The target is the FAD assembly factor SdhE from Candidatus Pelagibacteraceae.

Target sequence: MDSNRQNLINKIKYRAQYRGTKEMDLFVYKFVNEIVENLNLEELEDLNKLINLGDEELIKISESKDNQNLSKVIIKLREFKEKY

Starting antibody Fv, with the heavy (HC) and light (LC) chains each numbered sequentially: VH: QVQLVQSGAEVKKPGSSVKVSCKASGGFISLFMVSWVRQAPGQGLEWMGWIAAKFDITNYAQKFQGRVIITADESSNTAYMELNSLKSEDTAVYYCAKMLYVTVEDEYNDGNDAFDIWGQGTMVTVSS VL: DIVLTQTPLSLPVSLGDQASISCRSSQSLLDSEGDNDLHWYLQKPGQSPKLLIYKASNRASGVPDRFSGSGSGTDFTLKISRVEAEDLGVYFCSQGYDRAKYTFGAGTKLELK

The two are predicted to dock like this:
Amino acid sequence: MDSNRQNLINKIKYRAQYRGTKEMDLFVYKFVNEIVENLNLEELEDLNKLINLGDEELIKISESKDNQNLSKVIIKLREFKEKY
Amino acid sequence: QVQLVQSGAEVKKPGSSVKVSCKASGGFISLFMVSWVRQAPGQGLEWMGWIAAKFDITNYAQKFQGRVIITADESSNTAYMELNSLKSEDTAVYYCAKMLYVTVEDEYNDGNDAFDIWGQGTMVTVSS
Amino acid sequence: DIVLTQTPLSLPVSLGDQASISCRSSQSLLDSEGDNDLHWYLQKPGQSPKLLIYKASNRASGVPDRFSGSGSGTDFTLKISRVEAEDLGVYFCSQGYDRAKYTFGAGTKLELK
Repeated sequence: MDSNRQNLINKIKYRAQYRGTKEMDLFVYKFVNEIVENLNLEELEDLNKLINLGDEELIKISESKDNQNLSKVIIKLREFKEKY
Repeated sequence: QVQLVQSGAEVKKPGSSVKVSCKASGGFISLFMVSWVRQAPGQGLEWMGWIAAKFDITNYAQKFQGRVIITADESSNTAYMELNSLKSEDTAVYYCAKMLYVTVEDEYNDGNDAFDIWGQGTMVTVSS
Repeated sequence: DIVLTQTPLSLPVSLGDQASISCRSSQSLLDSEGDNDLHWYLQKPGQSPKLLIYKASNRASGVPDRFSGSGSGTDFTLKISRVEAEDLGVYFCSQGYDRAKYTFGAGTKLELK
């Protein structure tokens, strides 16, 4: 079984709970849980980098309309924010 | 019951570094988060950062970003805090502290962010 | 940064007195789970801090019931119904709402008149 992939998923879920304000951490945790099982390893690494950003930066990305250099996880973050 | 025992007092010159240890007993550091908090003489408490050793995850207060390195060694059950480029303003007692933690079987943990167990403190004096 | 303002900074008492210490937050500490992320510590002379109250009103293990916490949002109070000699020291409030930067109040020194 892919224990390396599962370890990264666990790390991402743990980080999401303890990264910023409780309100933002809950938002990020719900986001991560919606998408994490459908990501390959490269996309999980992208997600890990994304959620390691501070609250202010993550909010800017989630609300940005800049269409340059969009990753799958950023696209999914914007979609999640719209329906949240 | 978890106990945290810290390394002894240090006297340092400006521009140098200090590394304080925090050894846990009565529990494994992989099962909780360890925070570092300092208290300058006659001053209040200032949070510096934490480590979750299980996942090798750290979080640093913005003020200390780039100067502080928090690590853990699970084999010795010890956390470490290294503060670089020391200044006289860094003269303080440095505490390690365990977060009060509610065990949750599920993935989400809305645990308490209080510090329930504190080390005895390590005085670091920075003087020329 | 979430700023915590404690009043008074010094509280002289006689043993047996009631004591009340206020902590005011620059923003609400009420989280989406309904918890107030405000905690209280006692630091006795020459000792490390000790947790008294977590999430505004929950006594930590081994803390006597003469200690009680109350409040919500931005205004919080720690009460000691009957001060004993072992209660003397400096009381700090802290917030756990912003996990990127935990902050503390400046402290309230409980001391004998």

All structures and binding outcomes here were estimated computationally, and none has been measured.

## Mutant 1: LC Y97->S and R99->Y

This pair in CDR-L3 was predicted to weaken binding severely relative to the starting design. LC Y97 had packed on target T21 and K22, with a backbone hydrogen bond to K22. LC R99 had packed on target Y18 and K22, hydrogen-bonded to the Q17 and G20 backbones, and formed a salt bridge with D25. The mutant had no reliable pose, and either mutation could have been responsible.

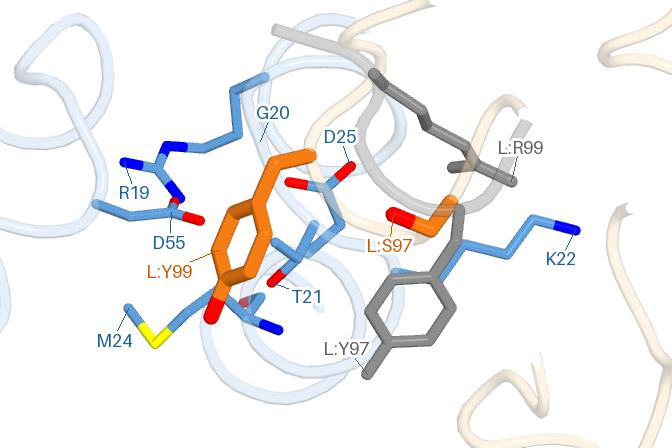
LC Y97->S and R99->Y overlaid on the earlier pose near target T21, K22 and D25, with old side chains gray, new ones orange and target residues blue. Only one of the repeated predictions is pictured each time, with dashes for its possible hydrogen bonds; a bond that most other predictions lack is treated as absent in the text.

## Mutant 2: LC D98->P and R99->V

Predicted affinity was far lower with these two mutations, and no dependable pose emerged. LC D98 had rested against target T21. Proline restricts the backbone, and valine lacks arginine's reach and charge, so both were plausible causes.

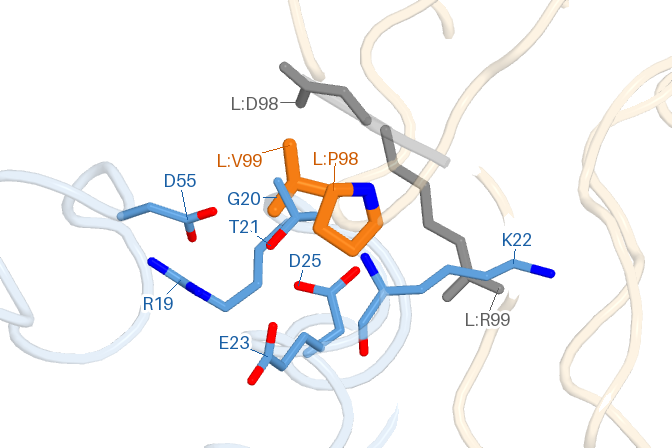
LC D98->P and R99->V overlaid on the earlier pose near target T21, K22 and D25.

## Mutant 3: LC R99->Q

On its own, LC R99->Q was predicted to impair binding greatly, again leaving the pose uncertain. Glutamine can donate hydrogen bonds, but it is shorter and neutral. Arginine's reach to the target backbone and its pairing with target D25 apparently outweighed any repulsion from nearby target K22.

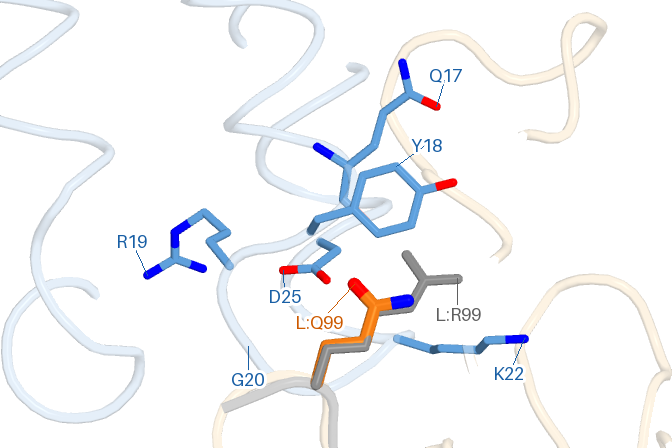
LC R99->Q overlaid on the earlier pose near target Q17, G20, K22 and D25.

## Mutant 4: LC S32->P

The modelled interaction got much stronger with LC S32->P, in CDR-L1. Serine had only grazed target L26, whereas proline packed against target K22, E23 and L26. HC E107 also gained a backbone hydrogen bond to target Y29. The ring probably supplied a compact nonpolar surface and may have stiffened the loop. This became the current lead.

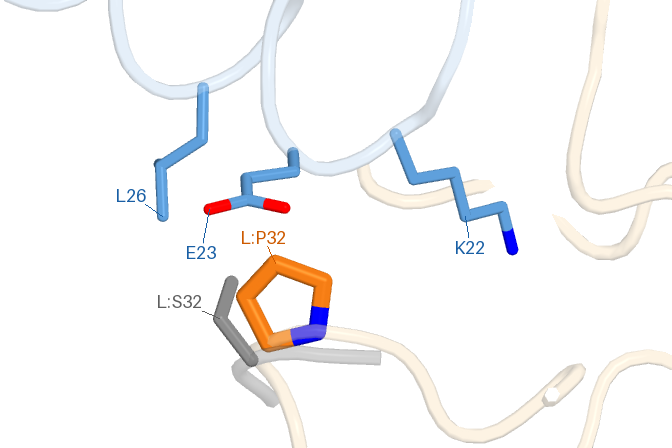
LC S32->P beside target K22, E23 and L26.

## Mutant 5: HC Y101->P

Predicted affinity was essentially unchanged by HC Y101->P, in CDR-H3. Neither residue touched the target consistently. The backbone hydrogen bond from HC N109 to target Q17 and the salt bridge from HC D110 to target K22 both disappeared, suggesting that they were dispensable. The current lead stayed.

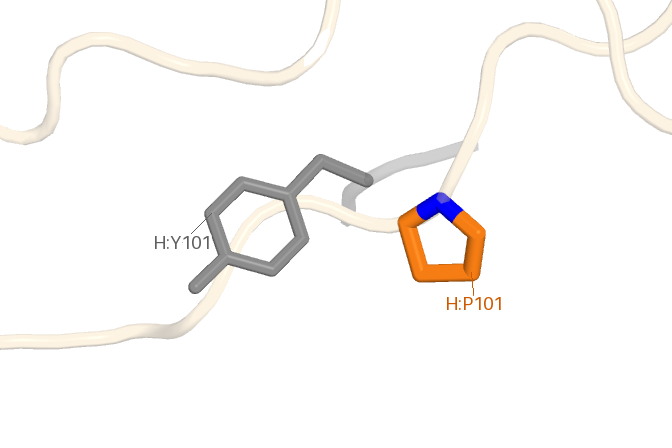
HC Y101->P, with no target residue close enough to draw.

## Mutant 6: HC Y108->F and LC Y97->G

This double mutant was expected to be a much weaker binder than the current lead, and it could not be placed reliably. HC Y108 had packed on target Q17, L26 and Y29, with a backbone hydrogen bond to Y29. Phenylalanine removed only a hydroxyl, while glycine removed the whole LC side chain lying on target T21 and K22. The latter was the likelier culprit, though neither was isolated.

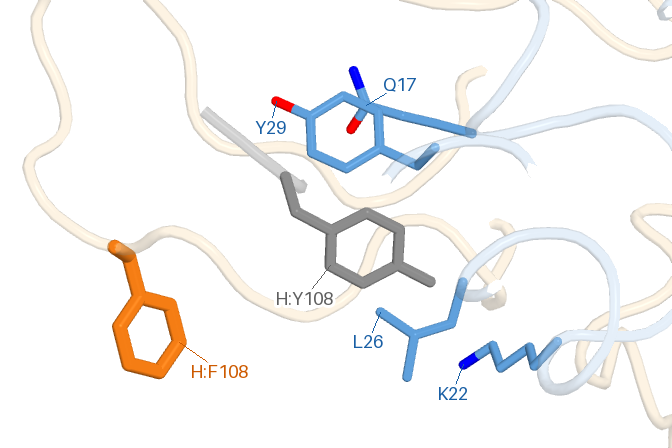
HC Y108->F overlaid on the earlier pose near target Q17, L26 and Y29.

## Mutant 7: LC R99->Y

Tried alone, LC R99->Y was predicted to weaken binding sharply, with no trustworthy pose. Tyrosine offers packing surface but cannot form a salt bridge with target D25. Together with the glutamine result, this suggested that neither bulk nor polarity could stand in for arginine.

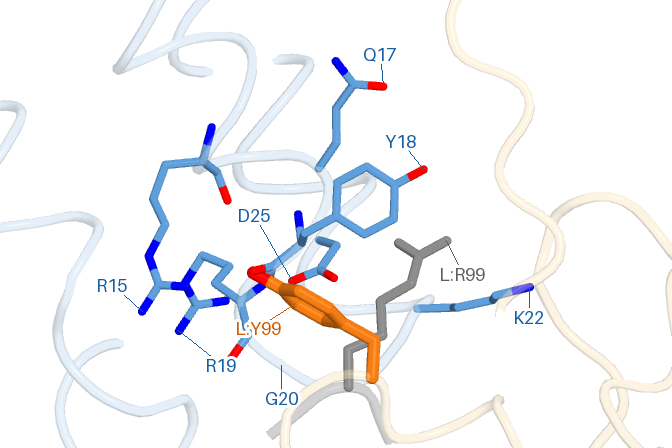
LC R99->Y overlaid on the earlier pose near target Y18, G20, K22 and D25.

## Mutant 8: HC Y108->D

HC Y108->D was predicted to impair binding. Aspartate kept none of tyrosine's contacts with target Q17, L26 and Y29. HC T58 gained a backbone hydrogen bond to target R15, while the HC N109 and D110 contacts lost in mutant 5 went missing again. A carboxylate may have been poorly suited to this partly nonpolar patch.

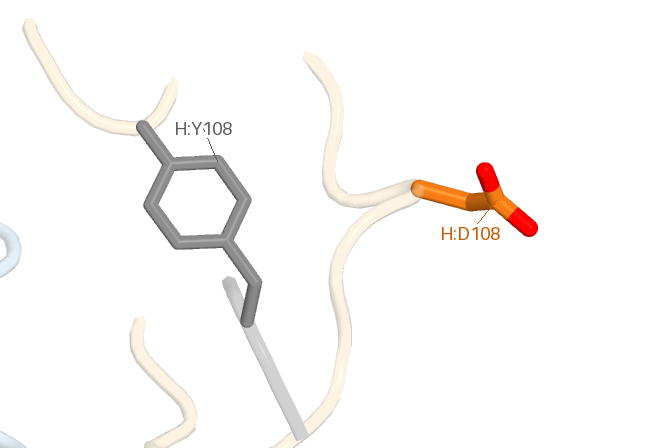
HC Y108->D with the old binder overlaid on the new pose and no target residue close enough to draw.

## Mutant 9: HC M33->Q and Y101->P

Together, these mutations were predicted to improve binding. In CDR-H1, HC M33 had packed on target Y14 and Y18, and glutamine instead hydrogen-bonded to Y14. HC P101 lightly brushed both tyrosines, and HC W50 gained packing on target Y14. Since the proline alone had been neutral, the gain probably came from the glutamine, possibly with the proline's help. Both were carried into the current lead.

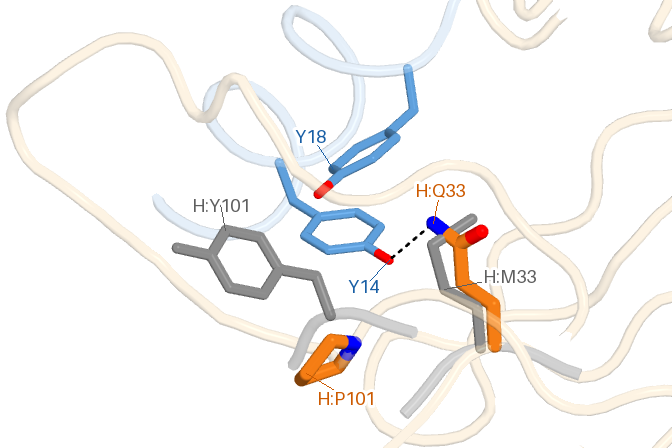
HC M33->Q and Y101->P beside target Y14 and Y18.

## Mutant 10: HC Q33->Y

Predicted affinity was much lower after HC Q33->Y. Tyrosine packed on target Y14 and Y18, as methionine had, but gave up the hydrogen bond to Y14. HC W50 lost its packing on that residue, although HC Y108 gained a backbone hydrogen bond to target Y29. The position seemed to favor a slim polar partner over bulk.

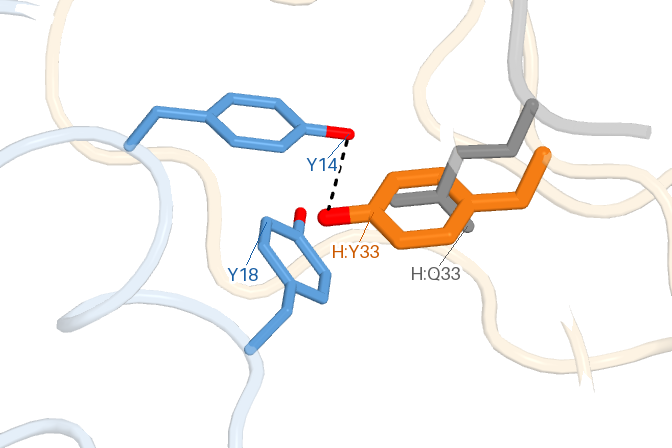
HC Q33->Y beside target Y14 and Y18.

## Mutant 11: HC D106->Y

The modelled interaction stayed about as strong with HC D106->Y, in CDR-H3. Both residues hydrogen-bonded through their backbone to target Y29, which may explain the tolerance. Tyrosine added packing on target K13 without evident benefit, and the mutation was not kept.

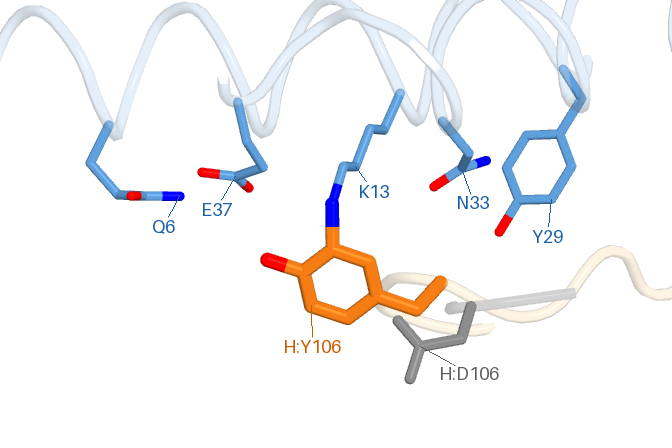
HC D106->Y near target K13, Y29 and N33.

## Mutant 12: HC P101->F and LC P32->I

Replacing both prolines was predicted to weaken binding substantially. HC F101 lost the light touch on target Y14 and Y18, though HC V104 gained packing on Y14. LC I32 still packed on target E23 and L26 but no longer on K22, and LC Y97 lost its packing there too. Poorer enclosure of that lysine was a plausible cause, but the two mutations were not separated.

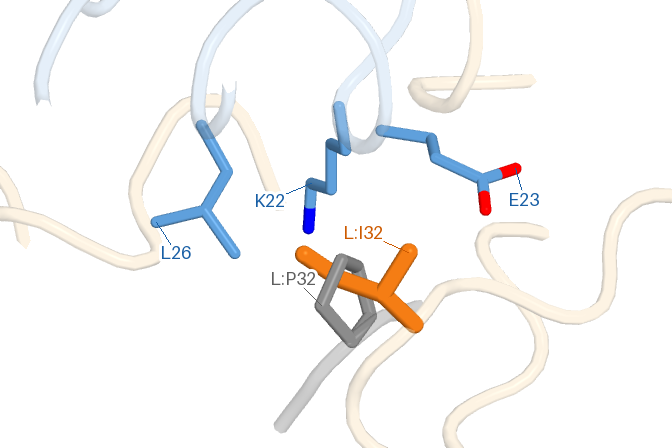
LC P32->I beside target K22, E23 and L26.

## Mutant 13: HC L100->N

With HC L100->N in CDR-H3, the design was expected to be a stronger binder. Asparagine packed on target Y18 just as leucine had, and HC W50 lost its packing on target Y14, so the contacts did not explain the gain. This became the current lead.

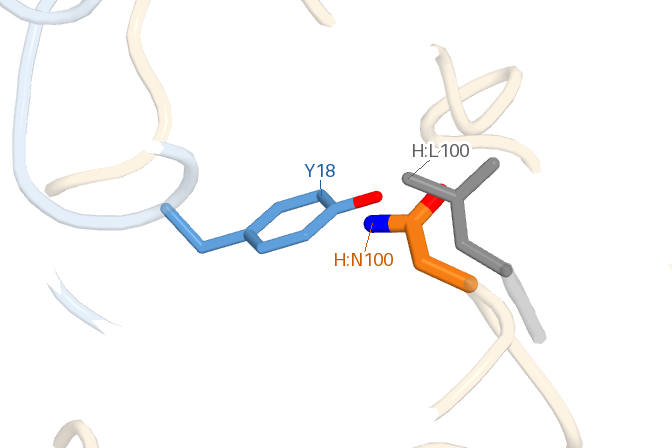
HC L100->N beside target Y18.

## Mutant 14: HC S30->N and LC D98->K

The modelled interaction got far weaker with this pair, and the pose became unreliable. HC S30, in CDR-H1, had made no consistent contact, while LC D98 had packed on target T21. Reversing a charge near target K22 could have been unfavorable, but that mutation was not tested alone.

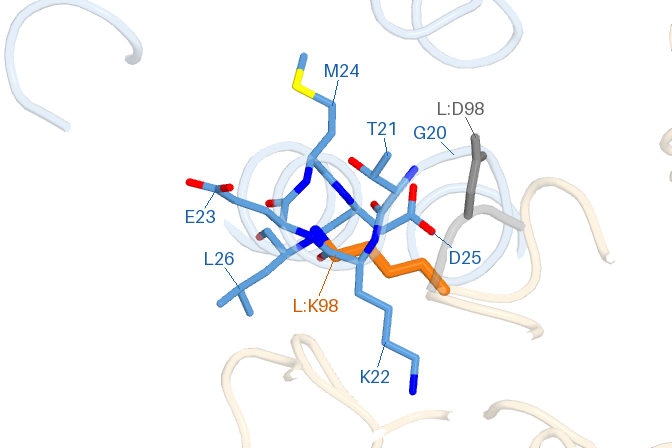
LC D98->K overlaid on the earlier pose near target T21, K22 and E23.

## Mutant 15: HC Y108->V

HC Y108->V left predicted affinity about the same. Valine lost tyrosine's contacts with target Q17 and Y29, and HC D106 lost its backbone hydrogen bond to target Y29. The ring thus looked dispensable here, so aspartate's earlier penalty may have reflected its charge or the different background. The current lead kept tyrosine.

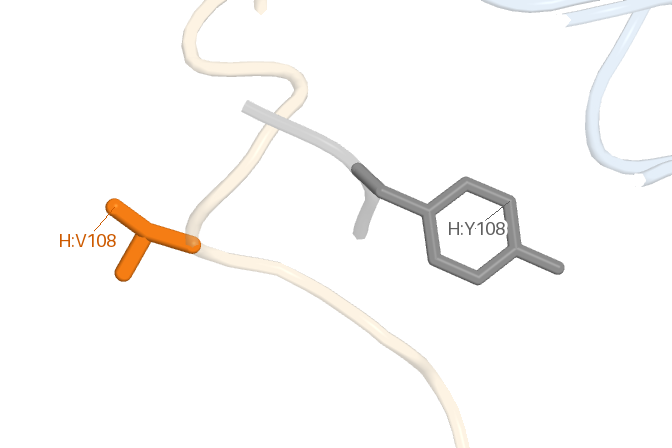
HC Y108->V with the old binder overlaid on the new pose and no target residue close enough to draw.

## Mutant 16: LC Y97->L

LC Y97->L was predicted to impair binding heavily, and no credible pose was found. Leucine is hydrophobic but lacks the flat ring and hydroxyl of the tyrosine that had lain against target T21 and K22. Hydrophobicity alone was apparently insufficient, consistent with the earlier pairs containing serine or glycine here.

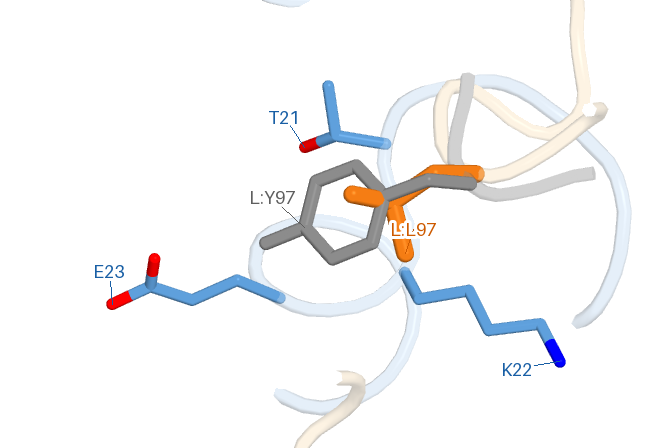
LC Y97->L overlaid on the earlier pose near target T21, K22 and E23.

## What the predictions favor

The best design was mutant 13, carrying LC S32->P with HC M33->Q, L100->N and Y101->P. It had a confidently modelled interface and was expected to be a much stronger binder than the starting design.

Final sequence: VH: QVQLVQSGAEVKKPGSSVKVSCKASGGFISLFQVSWVRQAPGQGLEWMGWIAAKFDITNYAQKFQGRVIITADESSNTAYMELNSLKSEDTAVYYCAKMNPVTVEDEYNDGNDAFDIWGQGTMVTVSS VL: DIVLTQTPLSLPVSLGDQASISCRSSQSLLDPEGDNDLHWYLQKPGQSPKLLIYKASNRASGVPDRFSGSGSGTDFTLKISRVEAEDLGVYFCSQGYDRAKYTFGAGTKLELK

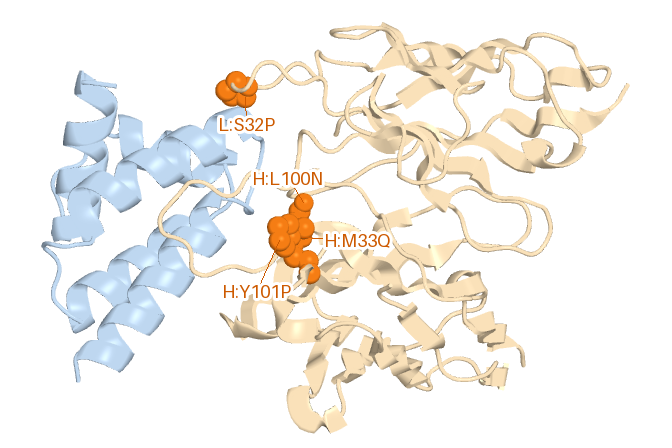
The final complex, with the target pale blue, the binder pale orange and side chains that differ from the start as orange spheres.

The predictions favor enclosing target K22 and its loop. That means arginine at LC 99 to reach target D25 and the nearby backbone, tyrosine at LC 97 against target T21 and K22, and proline at LC 32 against target K22, E23 and L26. LC D31, LC D37 and HC D113 formed salt bridges with that lysine, but were never varied.

Around target Y14 and Y18, the predictions favor modest side chains: a hydrogen-bonding glutamine at HC 33, alongside proline at HC 101 and asparagine at HC 100. HC W50, A52, F55 and I57, also never varied, packed along this stretch of the target. Near target Y29, HC 106 and 108 were more forgiving.

The changes to avoid are replacing LC R99 or Y97, a bulky aromatic at HC 33 and aspartate at HC 108. Changing LC D98 also looks risky, though it was only tried in pairs.